A DUF4783 domain-containing protein from Haliscomenobacter poses a mixed chemical problem: its strands display tyrosines and other nonpolar side chains among acids and bases. A binder must cover the former while accommodating the latter.

Target: MKSLLIFLLAINIWDQQLALDSITKAISTGNVTALEPYLDKSVEIAILEQENVYGKTEAVQILKNFFGKNKPQTFSQMHTGQSKGKEAHYSIGNLTTASGTFRVYIYARVEGDKFFVQELRFDKE

Starting antibody Fv: VH: EVQLVESGGGLVQPGRSLRLSCTASGFTSIRDPEDWVRQAPGKGLEWVAEILKPTRRLHTEYAESVKGRFTISRDDSKSIVYLQMNSLRTEDTALYYCTRIAFLRLPTGPNVVTVVWGKGTTVTVSS VL: DIQMTQSPSSVSASVGDRVTITCRASQSVGIYLNWYQQKPGKAPKLLIYKASNLQSGVPSRFSGSGSGTDFTLTISSLQPEDFASYFCQQYFEFPLTFGGGTKVEME

In silico complex, binder last:
């Protein structure tokens, strides 16, 4: 029945948008606890000149330290896109913090209605 | 200031090829997404392709209408993005813009992030 | 692909008028929608990002609203420099897609 299929598709899109909103809000407030459920098992984090791959637990600590030193004020998302064929999400924004402004790059693997952040980059302007 | 200049447009017959270039000047980052957007005469805007390298991975995306025929690429050392257009069709006739994200440094205020567009280069595909 | 249906396709208006332009997406794009202004012979210029956020340097007479599938751009009091074409663009999902445009012209 077309109605059931449309209903199931609408629910899936709603869940993806909710997840994107949660990730964005977590970054804009520096709430790493809220971000943690969206981190993949391994996360590549690049902060300025330092870049490495971390497990989720260590990634949480790296991000807590970053947001502690750079308390967020606003996050303006200027570009995003989602590749259906590659099941990936790309997001780029401007994070204003007490210590300066960062260009933030987010790459997430998409699996159904779930996002798993695999790469985060914070470049200072 | 960030400025984008497109080049390489022209008049060609169907089935032929062109390579468009987008040269960026001013302060830019190699990680920023760069896109091609086209506008057929008297028509609206159509996104064509995007290239970006947020961390170590190079990502490209294409509109279905050009997939397999067009290739977006870049030379980071020269700050140039290319659009290789093969097997051109009359439907590809358009003004081709390149775009990218840029930081604007205002004299009296916080820096802002915006989308910069070039002036465009015209591609005409006809017999 | 996500289709963006923009209406009206054109509007004749006078300076001082309130102008309302709508975009409807074929599926939800959340708040990931931009509005652009394009004057004849010029490239588009960003007005509104993330559905409702006014870009720096854009006059406060411009505003955006909506989420999901229905979005509105409003010009509260049209000025002479506002006669132009306006486009919405979703950036939730590739391919990124634009609305068909709305031409605001002098009556």
């Amino acid at each position: 029945m077309k109605s059931l299929l449309i209903f199931l598709l609408a629910i899936n899109i709603w869940d993806q948008q909710l997840a994107l909103d949660s990730i964005t809000k977590a970054i804009s407030t520096g709430n790493v606890t809220a971000l943690e459920p969206y981190l993949d098992k391994s996360v590549e984090i690049a902060i300025l000149e330092q870049e490495n791959v971390y497990g989720k637990t260590e990634a949480v600590q790296i991000l807590k330290n970053f947001f502690g030193k750079n308390k967020p004020q606003t996050f303006s998302q200027m570009h995003t896109g989602q590749s259906k064929g590659k099941e990936a999400h790309y997001s780029i924004g401007n994070l204003t913090t007490a210590s300066g402004t960062f260009r933030v790059y987010i790459y997430a693997r998409v699996e159904g209605d779930k996002f798993f952040v695999q790469e985060l980059r914070f470049d200072k302007e | 200031e960030v400025q984008l200049v497109e080049s390489g447009g022209g008049l060609v017959q169907p089935g032929r090829s062109l390579r468009l270039s987008c040269t960026a000047s001013g302060f830019t980052s190699i990680r920023d997404p760069e896109d091609w957007v086209r506008q057929a005469p008297g028509k609206g805007l159509e996104w064509v392709a995007e290239i970006l390298k947020p961390t170590r991975r190079l990502h490209t995306e294409y509109a279905e209408s050009v997939k397999g025929r067009f290739t977006i690429s870049r030379d980071d050392s020269k700050s140039i993005v290319y659009l290789q257009m093969n097997s051109l069709r009359t439907e590809d006739t358009a003004l081709y813009y390149c775009t990218r994200i840029a930081f604007l440094r205002l004299p009296t205020g916080p820096n802002v992030v915006t989308v910069v567009w070039g002036k465009g280069t015209t591609v005409t595909v006809s017999s | 692909d996500i289709q963006m249906t923009q209406s009206p396709s054109s509007v004749s208006a006078s300076v001082g008028d309130r102008v309302t332009i709508t975009c409807r997406a074929s599926q939800s794009v959340g708040i990931y929608l931009n509005w652009y202004q394009q004057k004849p012979g010029k490239a588009p210029k960003l007005l509104i990002y993330k559905a409702s956020n006014l870009q720096s340097g854009v006059p406060s007479r411009f505003s955006g609203s909506g989420s999901g599938t229905d979005f509105t751009l409003t010009i509260s009091s049209l000025q002479p420099e506002d006669f132009a074409s306006y486009f919405c663009q979703q950036y939730f999902e590739f391919p990124l897609t634009f609305g068909g445009g709305t031409k605001v012209e002098m009556e």

All structures and binding changes here are computational predictions, not observations. Numbering is sequential along each chain. Each variant is built on and compared with the baseline, the best design so far.

Problem: Heavy-chain R56, in CDR-H2, forms salt bridges with target E44 and E51. Does R56N tend to improve or spoil binding?

Solution: It is predicted to do neither, so the baseline stays. Asparagine hydrogen-bonds to target E44, suggesting that the charge is dispensable.

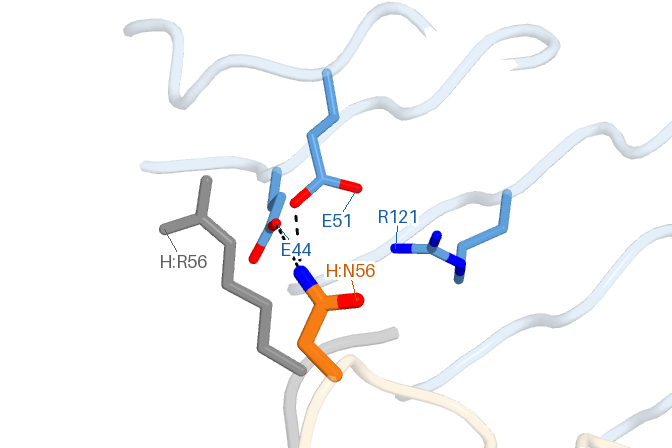
Heavy-chain R56N near target E44, E51 and R121, with the old side chain gray, the new orange and target residues blue. Only one of the repeated predictions is pictured each time, with dashes for its possible hydrogen bonds; the text follows the consensus of the predictions, so the two can differ.

Problem: Heavy-chain R105, in CDR-H3, rests against target E125. Does R105K represent an improvement?

Solution: No; predicted binding is neither better nor worse, and arginine stays. Lysine preserves both charge and contact.

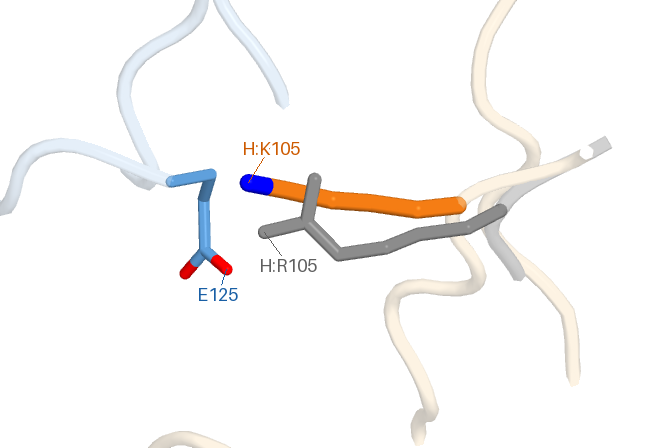
Heavy-chain R105K beside target E125.

Problem: Heavy-chain R56 pairs with target E44 and E51, while light-chain framework Y49 contacts target S76 and M78. Do R56W and Y49A together improve binding?

Solution: No, the prediction is roughly neutral, and neither is kept. Tryptophan only grazes the target and alanine loses contact. The binder shifts, and new light-chain hydrogen bonds to target Q77 may compensate.

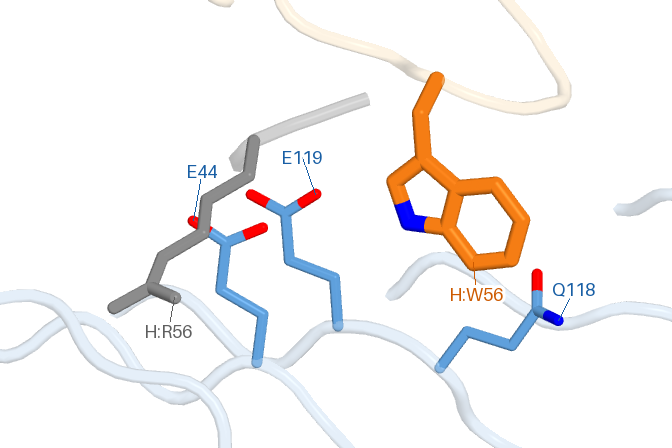
Heavy-chain R56W near target E44, Q118 and E119, with the old binder overlaid on the new pose.

Problem: In CDR-H2, heavy-chain P54 touches target Y105, and heavy-chain R57 bonds to target Q118 and E119. How do P54F and R57P affect complex formation?

Solution: It is predicted to be about unchanged, so the baseline stands. Phenylalanine covers target Y90, I92 and Y105, perhaps offsetting the lost arginine contacts.

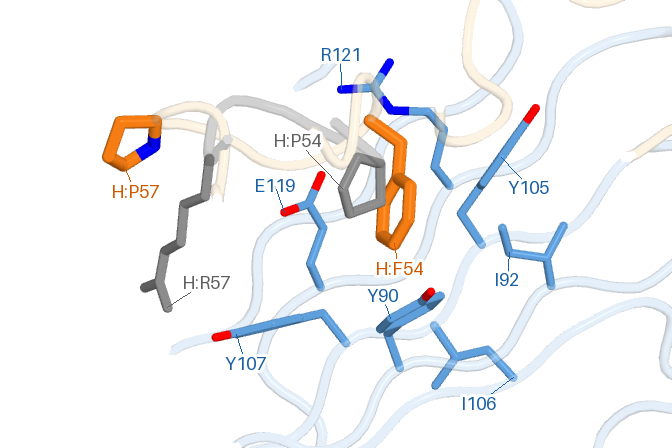
Heavy-chain P54F and R57P near target Y90, I92, Y105 and E119.

Problem: Heavy-chain V113, in CDR-H3, lies against target M78 and N94. Would you expect V113T to improve or spoil binding?

Solution: It improves predicted binding and joins the baseline. Threonine keeps both contacts and hydrogen-bonds to target N94, so the gain probably comes from adding a hydroxyl within a similar shape.

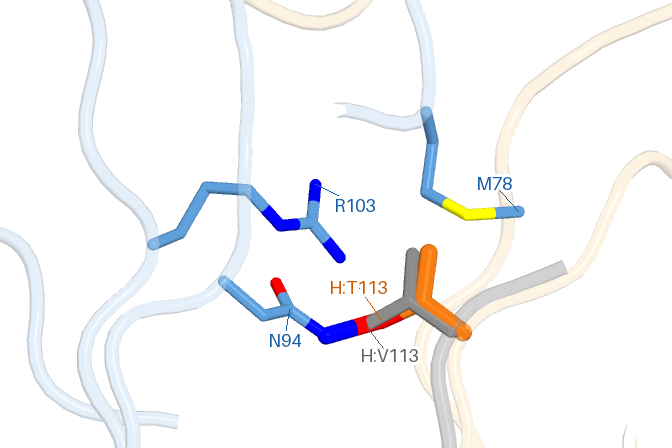
Heavy-chain V113T near target M78, N94 and R103.

Problem: Heavy-chain P54 touches target Y105, whereas heavy-chain N111, in CDR-H3, has no lasting contact. Is P54R with N111Y an improvement?

Solution: Yes, a predicted improvement, and both carry forward. In a shifted pose, arginine meets target Y107 and forms a salt bridge with E119, while tyrosine reaches target N94, T101 and E125. The charge pair, the added surface or both could be responsible.

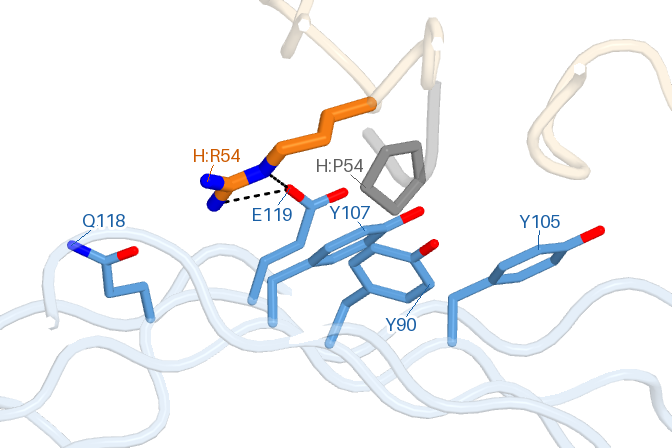
Heavy-chain P54R near target Y105, Y107 and E119.

Problem: Heavy-chain L52, in CDR-H2, sits against target Y90 and Y107, and light-chain Y91, in CDR-L3, against target H79 and T80. Do L52Y and Y91T improve binding?

Solution: No, they make predicted binding far worse and are dropped. The new tyrosine touches only target Y90, and threonine makes just a backbone hydrogen bond to target T80. Poorer packing at either site could explain the loss.

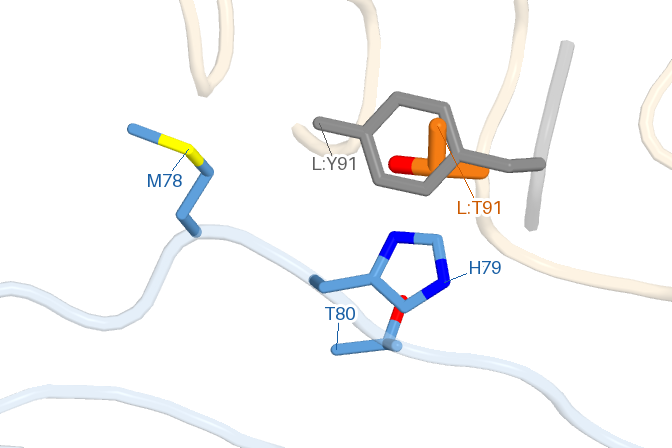
Light-chain Y91T near target M78, H79 and T80.

Problem: Heavy-chain K53, in CDR-H2, brushes target Y107, and light-chain S28, in CDR-L1, now lacks a stable contact. Predict the effect of K53S with S28A.

Solution: Complex formation is predicted to be strongly disfavoured, so the baseline remains. Neither new residue engages the target, but the binder moves and loses some packing against target Y90, Y107 and T101. The direct contacts do not explain why.

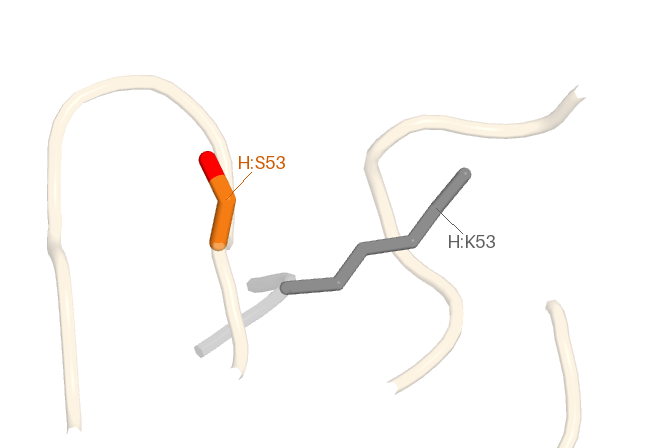
Heavy-chain K53S, with no target residue close enough to draw.

Problem: Light-chain F94, in CDR-L3, covers target G81, Q82 and Y90, bonding backbone to backbone with Q82. Does F94W tend to help or spoil binding?

Solution: It spoils predicted binding and is discarded. Tryptophan retains those contacts and adds target S83, which loses its hydrogen bond to heavy-chain E61. The larger ring may crowd this spot.

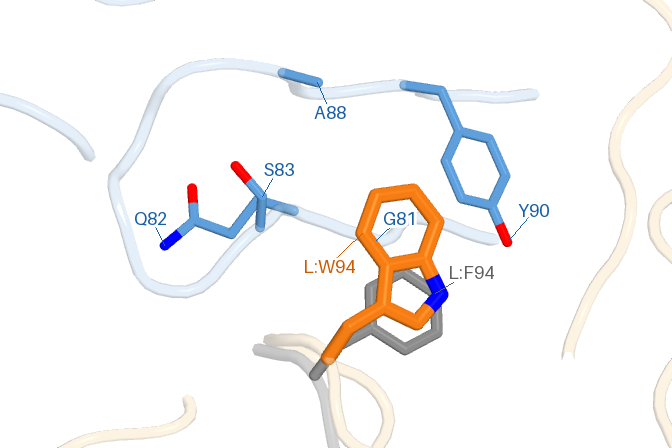
Light-chain F94W near target G81, Q82, S83 and Y90.

Problem: Heavy-chain S29, in CDR-H1, hydrogen-bonds to target Y105, and light-chain Y32, in CDR-L1, contacts target Q77 and T80. Is S29W with Y32Q an improvement?

Solution: No; modelled binding is similar, and neither is adopted. Tryptophan lies along target R103 and D123 through E125, and glutamine hydrogen-bonds to target T80. These gains may simply balance the contacts surrendered.

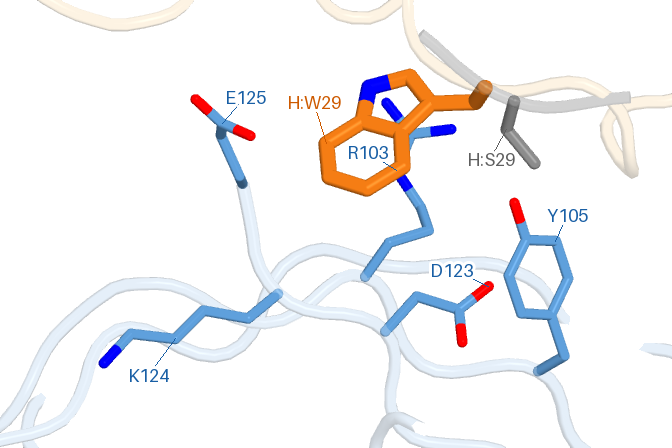
Heavy-chain S29W near target R103, Y105, D123 and E125.

Problem: Return to heavy-chain L52, against target Y90 and Y107, and light-chain Y91, against target H79 and T80. Do L52W and Y91Q improve binding?

Solution: No, predicted binding is far worse, and the baseline holds. Both keep their partners, and glutamine adds a hydrogen bond to target H79, so these contacts offer little explanation. As in the earlier pairing, enlarging the leucine or removing the light-chain ring may be costly.

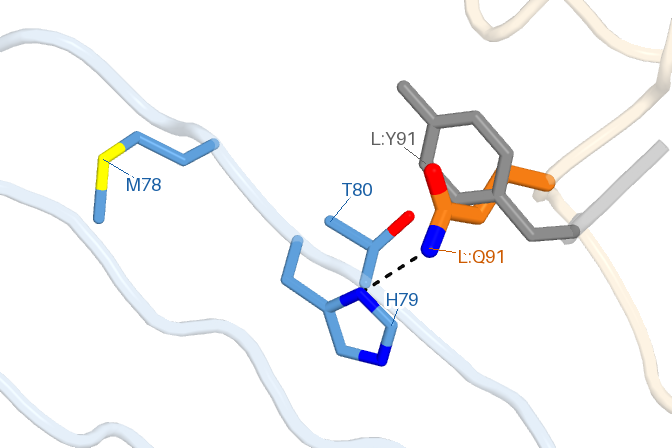
Light-chain Y91Q near target M78, H79 and T80.

Problem: Heavy-chain R31, in CDR-H1, touches target Y105 and the likewise positive R121. Light-chain Y91 meets target H79 and T80. Predict the outcome of R31Y with Y91F.

Solution: Complex formation is predicted to be favoured, and both enter the baseline. The new tyrosine keeps the packing and hydrogen-bonds to target R121, plausibly relieving repulsion. Phenylalanine maintains a ring against target H79. Their contributions cannot be separated.

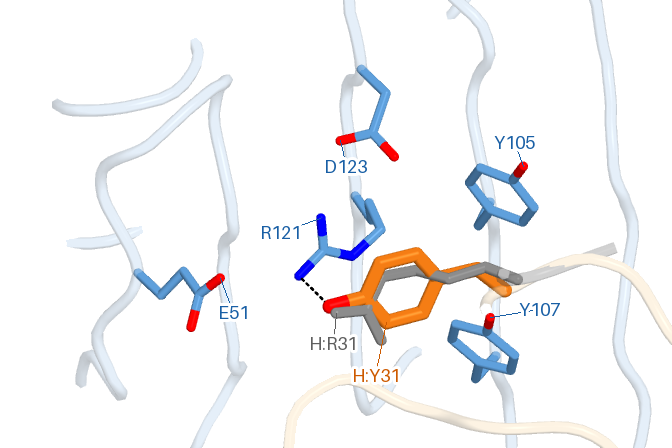
Heavy-chain R31Y near target Y105, R121 and D123.

Problem: Heavy-chain T55, in CDR-H2, touches target E44 and E51 and hydrogen-bonds to target E119 and R121. Does T55K tend to improve or spoil binding?

Solution: It spoils predicted binding severely, so threonine stays. Lysine reaches target Y107 and Q118, the pose changes, and heavy-chain R54 loses its salt bridge to target E119. A compact hydrogen-bond network apparently matters more than extra positive charge.

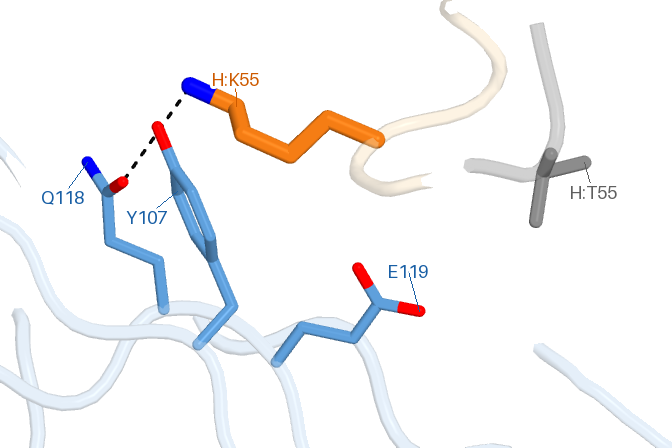
Heavy-chain T55K near target Y107, Q118 and E119, with the old binder overlaid on the new pose.

Problem: Heavy-chain I101, in CDR-H3, leans on target H79. Does I101E represent an improvement?

Solution: No, a predicted regression, which is not kept. Glutamate hydrogen-bonds to target H79, but heavy-chain F103 and Y111 lose contacts. Partly burying a charge may cost more than the bond returns.

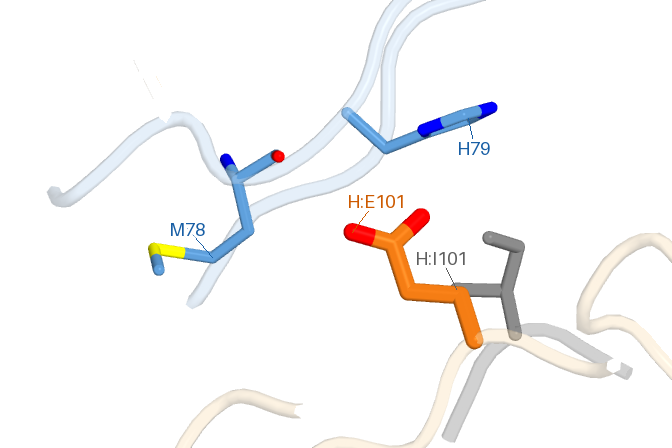
Heavy-chain I101E near target M78 and H79.

Problem: Heavy-chain R56 now pairs with target E44, and heavy-chain I101 touches target H79. Do R56N and I101V improve binding?

Solution: No, they are predicted to be roughly neutral, leaving the baseline unchanged. Asparagine again hydrogen-bonds to target E44, and valine still reaches H79, suggesting that a smaller nonpolar side chain suffices.

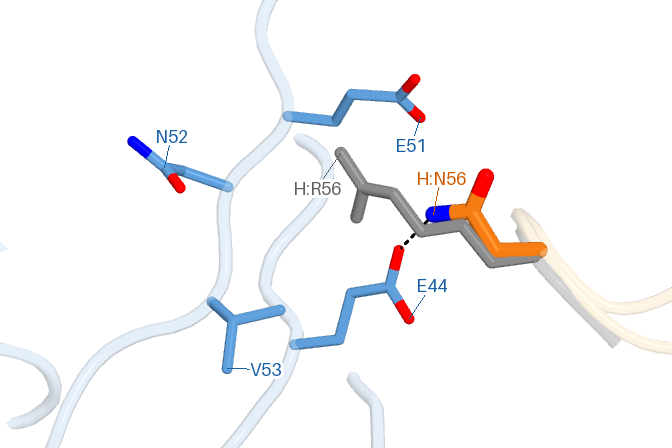
Heavy-chain R56N near target E44 and E51.

The best design carries heavy-chain R31Y, P54R, N111Y and V113T with light-chain Y91F, and is predicted to bind far better than the start.

Final design: VH: EVQLVESGGGLVQPGRSLRLSCTASGFTSIYDPEDWVRQAPGKGLEWVAEILKRTRRLHTEYAESVKGRFTISRDDSKSIVYLQMNSLRTEDTALYYCTRIAFLRLPTGPYVTTVVWGKGTTVTVSS VL: DIQMTQSPSSVSASVGDRVTITCRASQSVGIYLNWYQQKPGKAPKLLIYKASNLQSGVPSRFSGSGSGTDFTLTISSLQPEDFASYFCQQFFEFPLTFGGGTKVEME

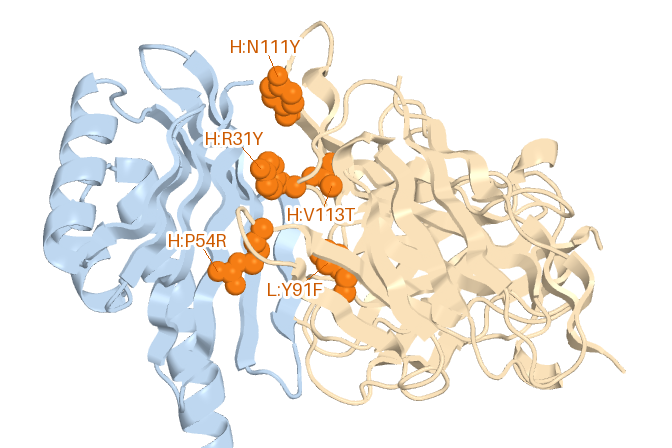
The final complex, with the target pale blue, the binder pale orange and substituted side chains as orange spheres.

The predictions favor nonpolar packing over target H79, Y90 and Y107, supplied by heavy-chain L52, isoleucine or valine at heavy-chain 101, and phenyl rings at light-chain 91 and 94. Around this core they favor small hydrogen-bonding side chains: heavy-chain T55 by target E119 and R121, and heavy-chain T113, which finally bonds to the backbone of target M78. With evidence only from paired substitutions, they also favor heavy-chain R54, Y31 and Y111, facing target E119, R121 and E125 respectively. Heavy-chain 56 is tolerant.

The predictions disfavor lysine at heavy-chain 55, glutamate at heavy-chain 101, tryptophan at light-chain 94, and heavy-chain K53S combined with light-chain S28A. They also argue against enlarging heavy-chain L52 while removing the ring at light-chain 91.